# Reshaping an antibody against a BRCT domain

Our target is the BRCT domain of bovine PAX-interacting protein 1: VPEEMFKEVKYYAVGDLDPQVIQLLKAGKAKEVSYNALASHIISEDGDNPEVGEAREVFDLPVVKPSWVILSVQCGALLPVNGFSP

We start from this antibody Fv, with heavy (HC) and light (LC) chains each numbered sequentially: VH: EVQLVESGGGLVQPGRSLRLSCTASGFTFETSHISWVRQAPGKGLEWVAEIRTKSKNYHTEYAESVKGRFTISRDDSKSIVYLQMNSLRTEDTALYYCTRLQAPKKRPKKNDPDREMVWGKGTTVTVSS VL: DIQMTQSPSSVSASVGDRVTITCRASQSVDNDLNWYQQKPGKAPKLLIYAAKNLQSGVPSRFSGSGSGTDFTLTISSLQPEDFASYFCQQLDSFPLTFGGGTKVEME

Predicted structure:
């Protein structure tokens, strides 16, 4: 994992994340936040969860699948969010 | 319209228990994390506990001062949060607020009940021998 | 636990004065810092969120600044309705601790 590739990422997880994804986020210096409103990114496999709807519609936050984390690490850089919407 | 209403406060002796209730209306309860914040007479604010949403597996957090004695819980079907307070001490004497501490990171373009922070009026707990 | 040290504990001021209140965190809380106003017998009212953003309906004479560990709330020209207590709170990590408060009173 590039040393600080996620240093600007403050994430709020909706649902449980695979431990691999959590470890990649931690290794890249991402920070989990307490409230979705504080996040830069919402991470969710489920696009139908009410908290995802709230994040998109109320807080205008990007919502990405956990695959965004995995593939960004494989590419060595943050990928655009627009290909990972659940 | 948007409200959190606390109840269940009263006068109790040290060592006894009390259960507070907080009833929510006018906003999306099931996606809201709910906290209790207390204020002793003439003192500052102290965050006490929070219960998370279903998507966070209803995880709970507590201030060290109440851990092991207080239990926060919620019933999403009734839009109610509870605070079970056991082994009460005189230093637990306070006005107890139920609150949704959610704050937006960006400036909202218009009022939305689901973006607003909400505080109740509080319920008074007095622990005295 | 993150300690929030708020100063001064009280200030005597007159209408029209510039009032500055500070909060210092024992470790970085990034910009996850709220400011509240509380009048006697009332619940706290959110003034500033994310350190510097003015909550809807709050007058522009209120402003917040800072990030990391040092934060400031400024009232540029105190009005009669601003005599109240003010609190900071960090929302970076649990427990979501408050500062000790600042009482702004009429001189």

Every structure and effect described here comes from a computed prediction, not a measurement.

## 1. HC position 53

If we swap T to K at HC position 53, the target is predicted to find this antibody a far looser partner. The threonine rests against target E51 and hydrogen-bonds to it. Lysine sounds like a natural match for a glutamate, yet no reliable binding pose emerges. Perhaps it is simply too long.

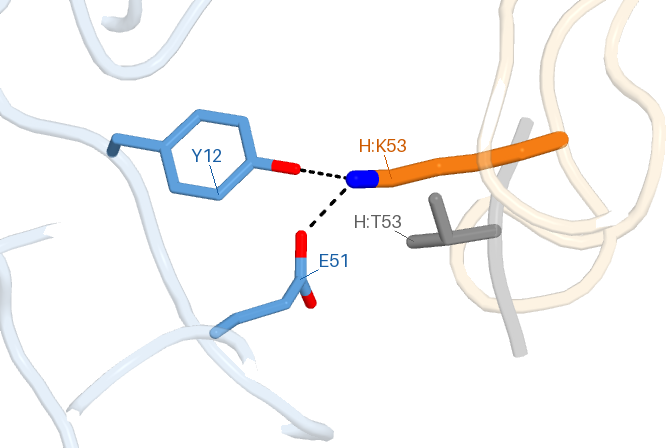
Here is T (gray) to K (orange) at HC position 53, with target Y12 and E51 in blue. Each close-up shows one of several predicted models, with close polar atoms joined by dashes; the discussion ignores those that don't recur across predictions.

## 2. HC position 56

Should the antibody carry K to Y at HC position 56, its predicted affinity falls sharply. The lysine does three jobs on the target: it lies against Y12, hydrogen-bonds to the A13 backbone and forms a salt bridge with E32. The tyrosine variant cannot be placed with confidence, plausibly because a neutral ring cannot cover all three.

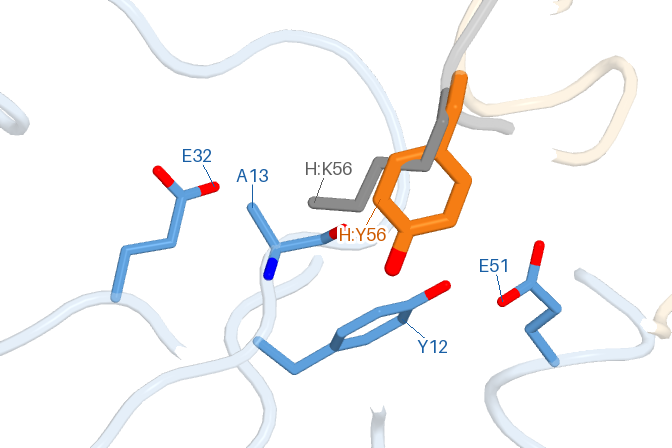
K to Y at HC position 56 is overlaid on the earlier pose, beside target Y12, A13, E32 and E51.

## 3. HC position 52

The modeled complex suggests that R to G at HC position 52 leaves binding about level with the running best. We lose a hydrogen bond to the backbone of target S34, along with links from LC D30 and N31 to target K31 and K10. Apparently these are dispensable here, but with nothing gained, arginine stays.

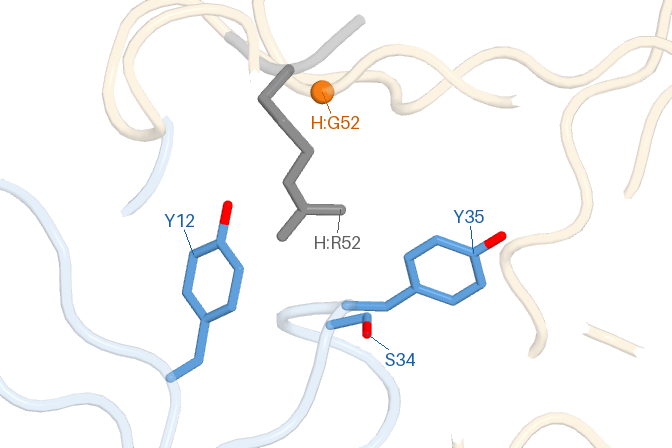
R to G at HC position 52 appears with target Y12, S34 and Y35.

## 4. HC position 31

Engineer in T to V at HC position 31, and we expect an essentially unchanged partner. Threonine touches target P50 and E51 and hydrogen-bonds to E54. Valine, similar in shape, touches all three without that bond, so fit may matter more than the hydroxyl. We keep threonine.

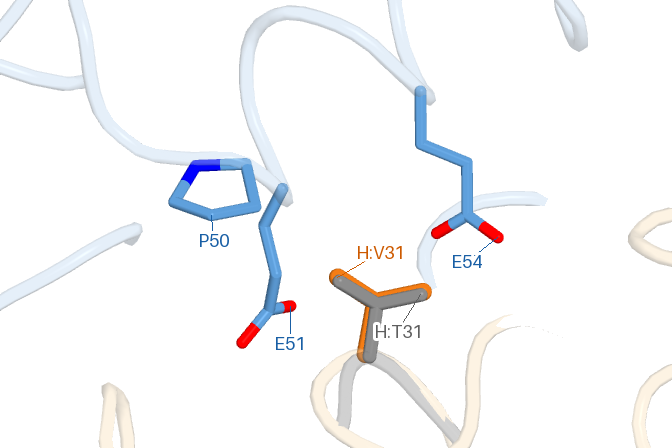
T to V at HC position 31 is shown with target P50, E51 and E54.

## 5. HC position 33

Should the antibody carry H to K at HC position 33, its computed affinity drops steeply. Histidine hydrogen-bonds to target Y12 and leans on Y35. With lysine the pose becomes uncertain, which suggests that these two tyrosines prefer a compact polar ring to a flexible charged chain. Histidine stays.

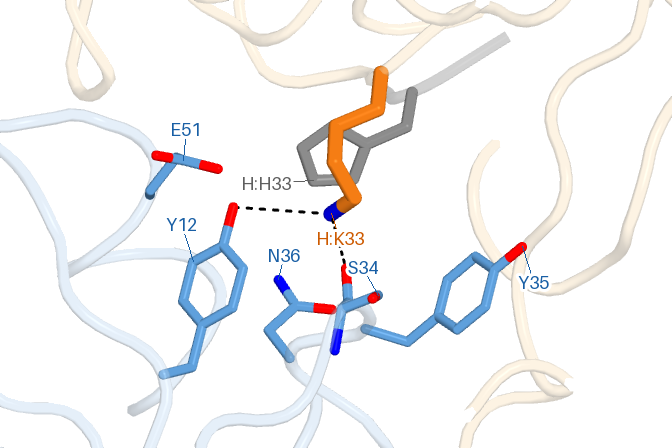
H to K at HC position 33 appears among target Y12, S34, Y35, N36 and E51.

## 6. LC position 32

The modeled complex suggests that D to W at LC position 32 loosens binding. Aspartate forms a salt bridge with target K10 and touches L38. Tryptophan removes the charge and adds considerable bulk, which may crowd the site, though we have no dependable pose to inspect. We leave this swap behind.

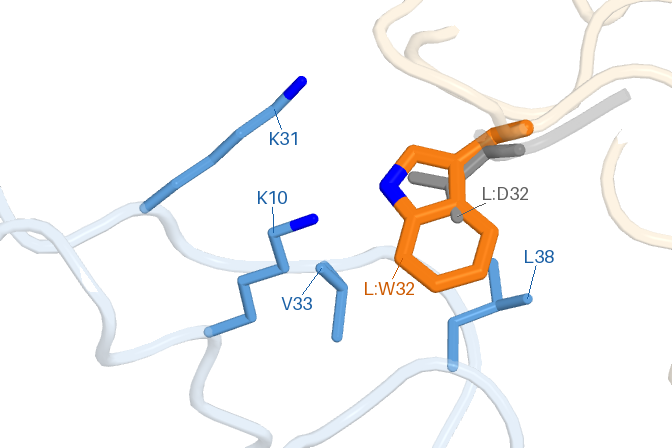
D to W at LC position 32 is drawn with target K10, K31, V33 and L38.

## 7. LC position 32

If we instead swap D to L at LC position 32, the target is predicted to find a tighter partner. Leucine gives up the salt bridge but nestles against target K10, V33 and L38. So lost charge alone is unlikely to explain the tryptophan result; this patch seems to favor a moderately sized hydrophobic group. This becomes our running best.

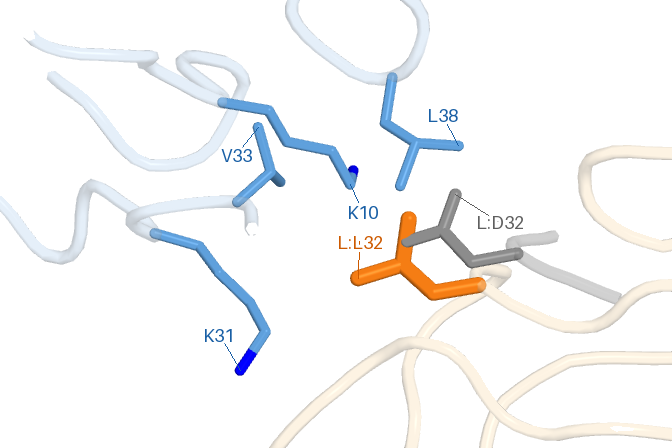
D to L at LC position 32 faces target K10, K31, V33 and L38.

## 8. HC position 52

Should the running best carry R to N at HC position 52, its expected affinity falls a long way. Arginine's hydrogen bond to the target S34 backbone goes, and no trustworthy pose remains. But remember that glycine loses that bond harmlessly in the starting design, so the contacts don't explain this result. Arginine stays.

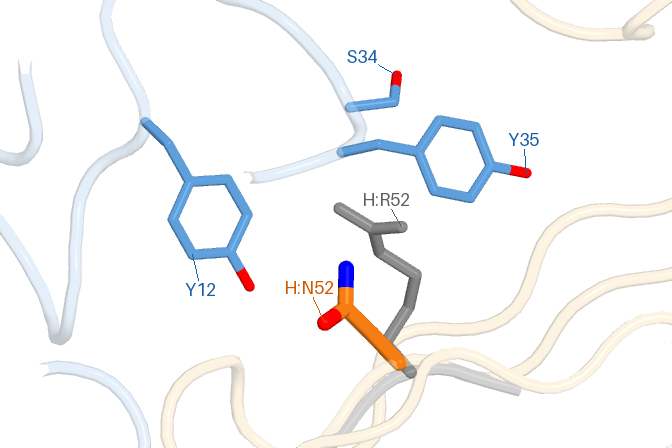
R to N at HC position 52 appears beside target Y12, S34 and Y35.

## 9. HC position 112

The modeled complex suggests that D to H at HC position 112 tightens binding. Here in CDR-H3, aspartate only grazes target V58, whereas histidine settles against it. Elsewhere, HC K109 now touches target D60, and LC D30 pairs with target K10. Both the added contact and shedding a negative charge near an acidic stretch may help. We carry histidine forward.

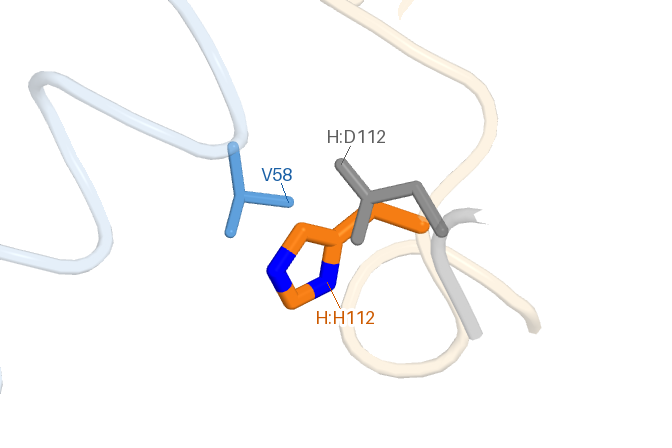
D to H at HC position 112 is shown with target V58.

## 10. HC positions 30 and 103

Engineer in both E to I at HC position 30 and A to P at HC position 103, and we expect a tighter partner. Isoleucine rests on target P50, which glutamate hardly reaches. Alanine only brushes target A37, L38 and F59, while proline presses against Y35 and L38 and might stiffen CDR-H3. LC N31 also gains a hydrogen bond to target K10. We keep both swaps and cannot credit either alone.

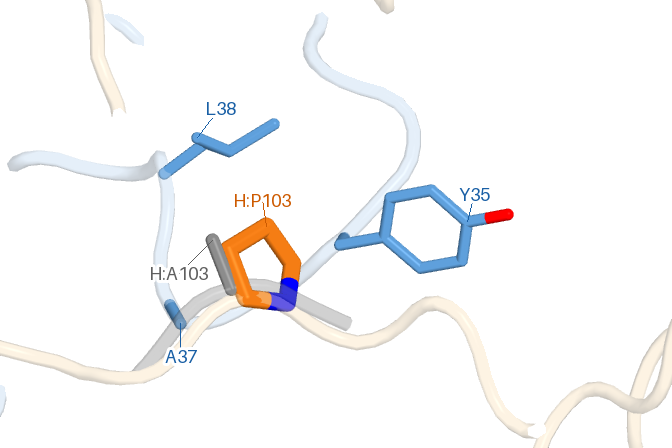
A to P at HC position 103 appears with target Y35, A37 and L38.

## 11. HC position 115

Should the antibody carry R to Y at HC position 115, its predicted affinity holds roughly steady. Arginine lies against target V58, and tyrosine reaches both V58 and F59. Notice that an extra contact, even between aromatic residues, need not pay off. We retain arginine.

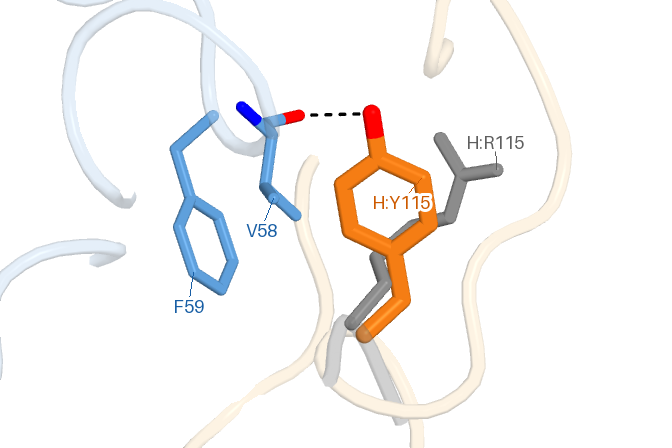
R to Y at HC position 115 is drawn beside target V58 and F59.

## 12. LC position 30

The modeled complex suggests that D to E at LC position 30 makes little difference to binding. Both residues touch target K31, but the salt bridge moves from K31 to K10, and HC R115 picks up target F59. It looks like an even trade between lysines, so aspartate stays.

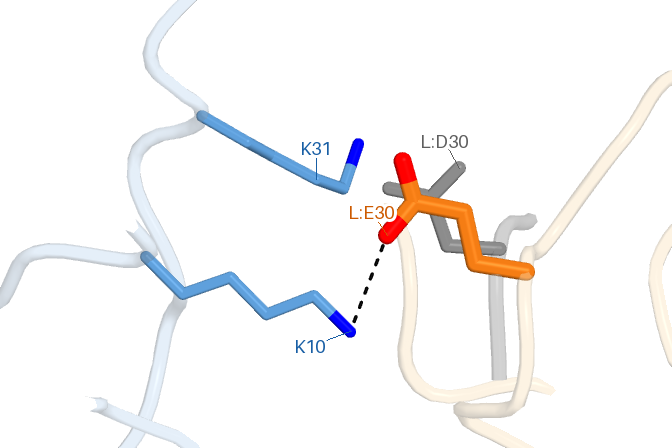
D to E at LC position 30 appears with target K10 and K31.

## 13. HC position 35 and LC position 32

If we combine S to R at HC position 35 with L to K at LC position 32, the prediction is a far looser partner. Arginine hydrogen-bonds to target Y35, which serine scarcely meets. But where leucine sits against target K31 and L38, lysine only skims L38. HC R115 also slips off target V58, and LC D30 and N31 lose contacts with target K31 and K10.

Repulsion from those target lysines is plausible, as is crowding by the new arginine. We cannot separate the two, and keep neither swap.

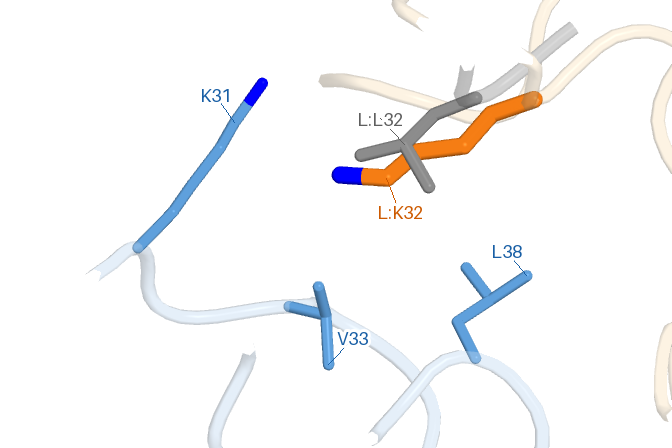
L to K at LC position 32 is shown with target K31, V33 and L38.

## 14. LC position 30

Should the antibody carry D to Y at LC position 30, its computed affinity stays about the same. Tyrosine still leans on target K31, without the salt bridge, and HC R115 gains contact with target F59. With aspartate, glutamate and tyrosine faring alike, charge seems optional here. The running best stands.

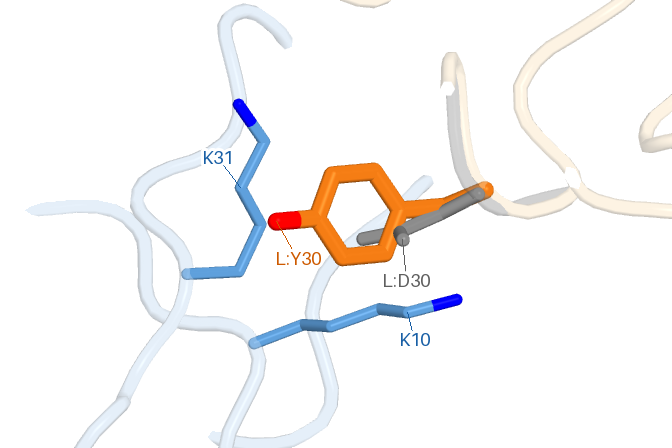
D to Y at LC position 30 is drawn with target K10 and K31.

## 15. HC position 114

The modeled complex suggests that D to N at HC position 114 tightens binding. Aspartate touches target V58 but puts its negative charge close to E54. Asparagine, nearly the same size and neutral, gives up the V58 contact and hydrogen-bonds to E54. A repulsion has probably become an attraction, and we carry this swap forward.

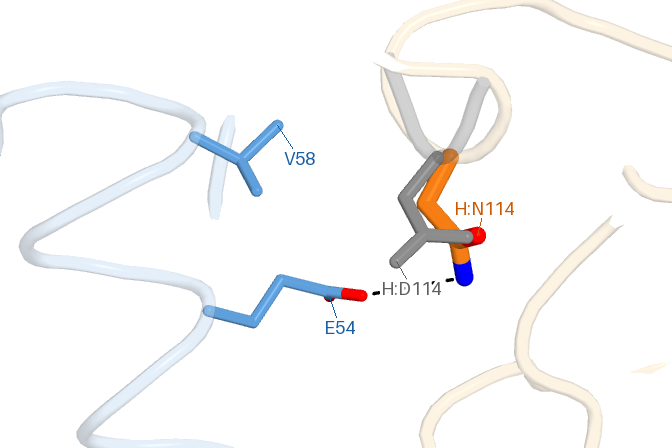
D to N at HC position 114 appears beside target E54 and V58.

## 16. HC position 104

Engineer in P to G at HC position 104, and we expect a partner about as tight as before. Proline just brushes target A37, and glycine makes no lasting contact. HC L101, LC L32 and LC L91 gain contacts, while HC K105, LC D30 and LC N31 lose some. Those shifts may cancel, and proline stays.

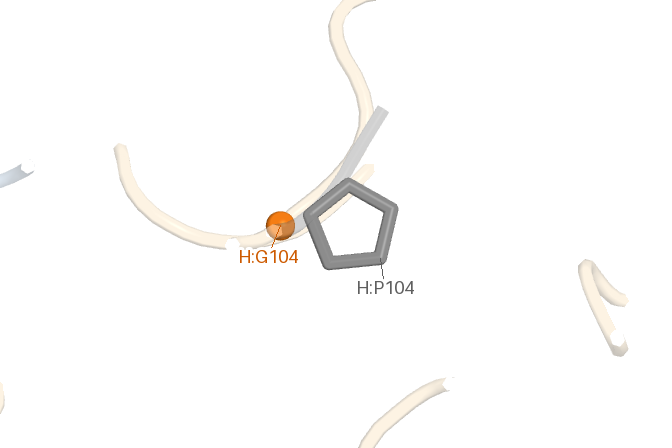
P to G at HC position 104 is shown with no target residue near enough to draw.

## What this target wants

Our best design overall comes from step 15: VH: EVQLVESGGGLVQPGRSLRLSCTASGFTFITSHISWVRQAPGKGLEWVAEIRTKSKNYHTEYAESVKGRFTISRDDSKSIVYLQMNSLRTEDTALYYCTRLQPPKKRPKKNHPNREMVWGKGTTVTVSS VL: DIQMTQSPSSVSASVGDRVTITCRASQSVDNLLNWYQQKPGKAPKLLIYAAKNLQSGVPSRFSGSGSGTDFTLTISSLQPEDFASYFCQQLDSFPLTFGGGTKVEME

It carries HC I30, P103, H112 and N114 together with LC L32, and is predicted to bind far better than the start.

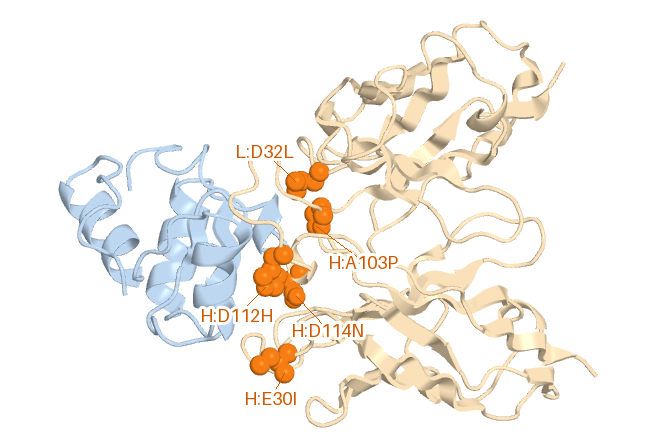
The final complex shows the target in pale blue, the antibody in pale orange and the changed side chains as orange spheres.

So what do the predictions favor? First, keep the polar anchors: the ring of HC H33 at target Y12 and Y35, the short HC T53 at target E51, and the positive HC K56 at target E32. Each is probed with only one alternative, but each replacement is very costly.

Second, they favor moderately sized hydrophobic side chains: LC L32 on target L38 and, taken as a pair, HC I30 on target P50 with HC P103 on target Y35 and L38. Along the helix bearing target E54 and V58, they prefer HC H112 and the hydrogen-bond donor HC N114 to aspartates.

HC positions 31, 104 and 115 and LC position 30 tolerate the swaps tried. The predictions argue against lysine at HC position 33 or 53, tyrosine at HC position 56, asparagine at HC position 52, tryptophan at LC position 32, and HC R35 combined with LC K32. On this surface, a side chain that fits appears to count for more than an opposite charge alone.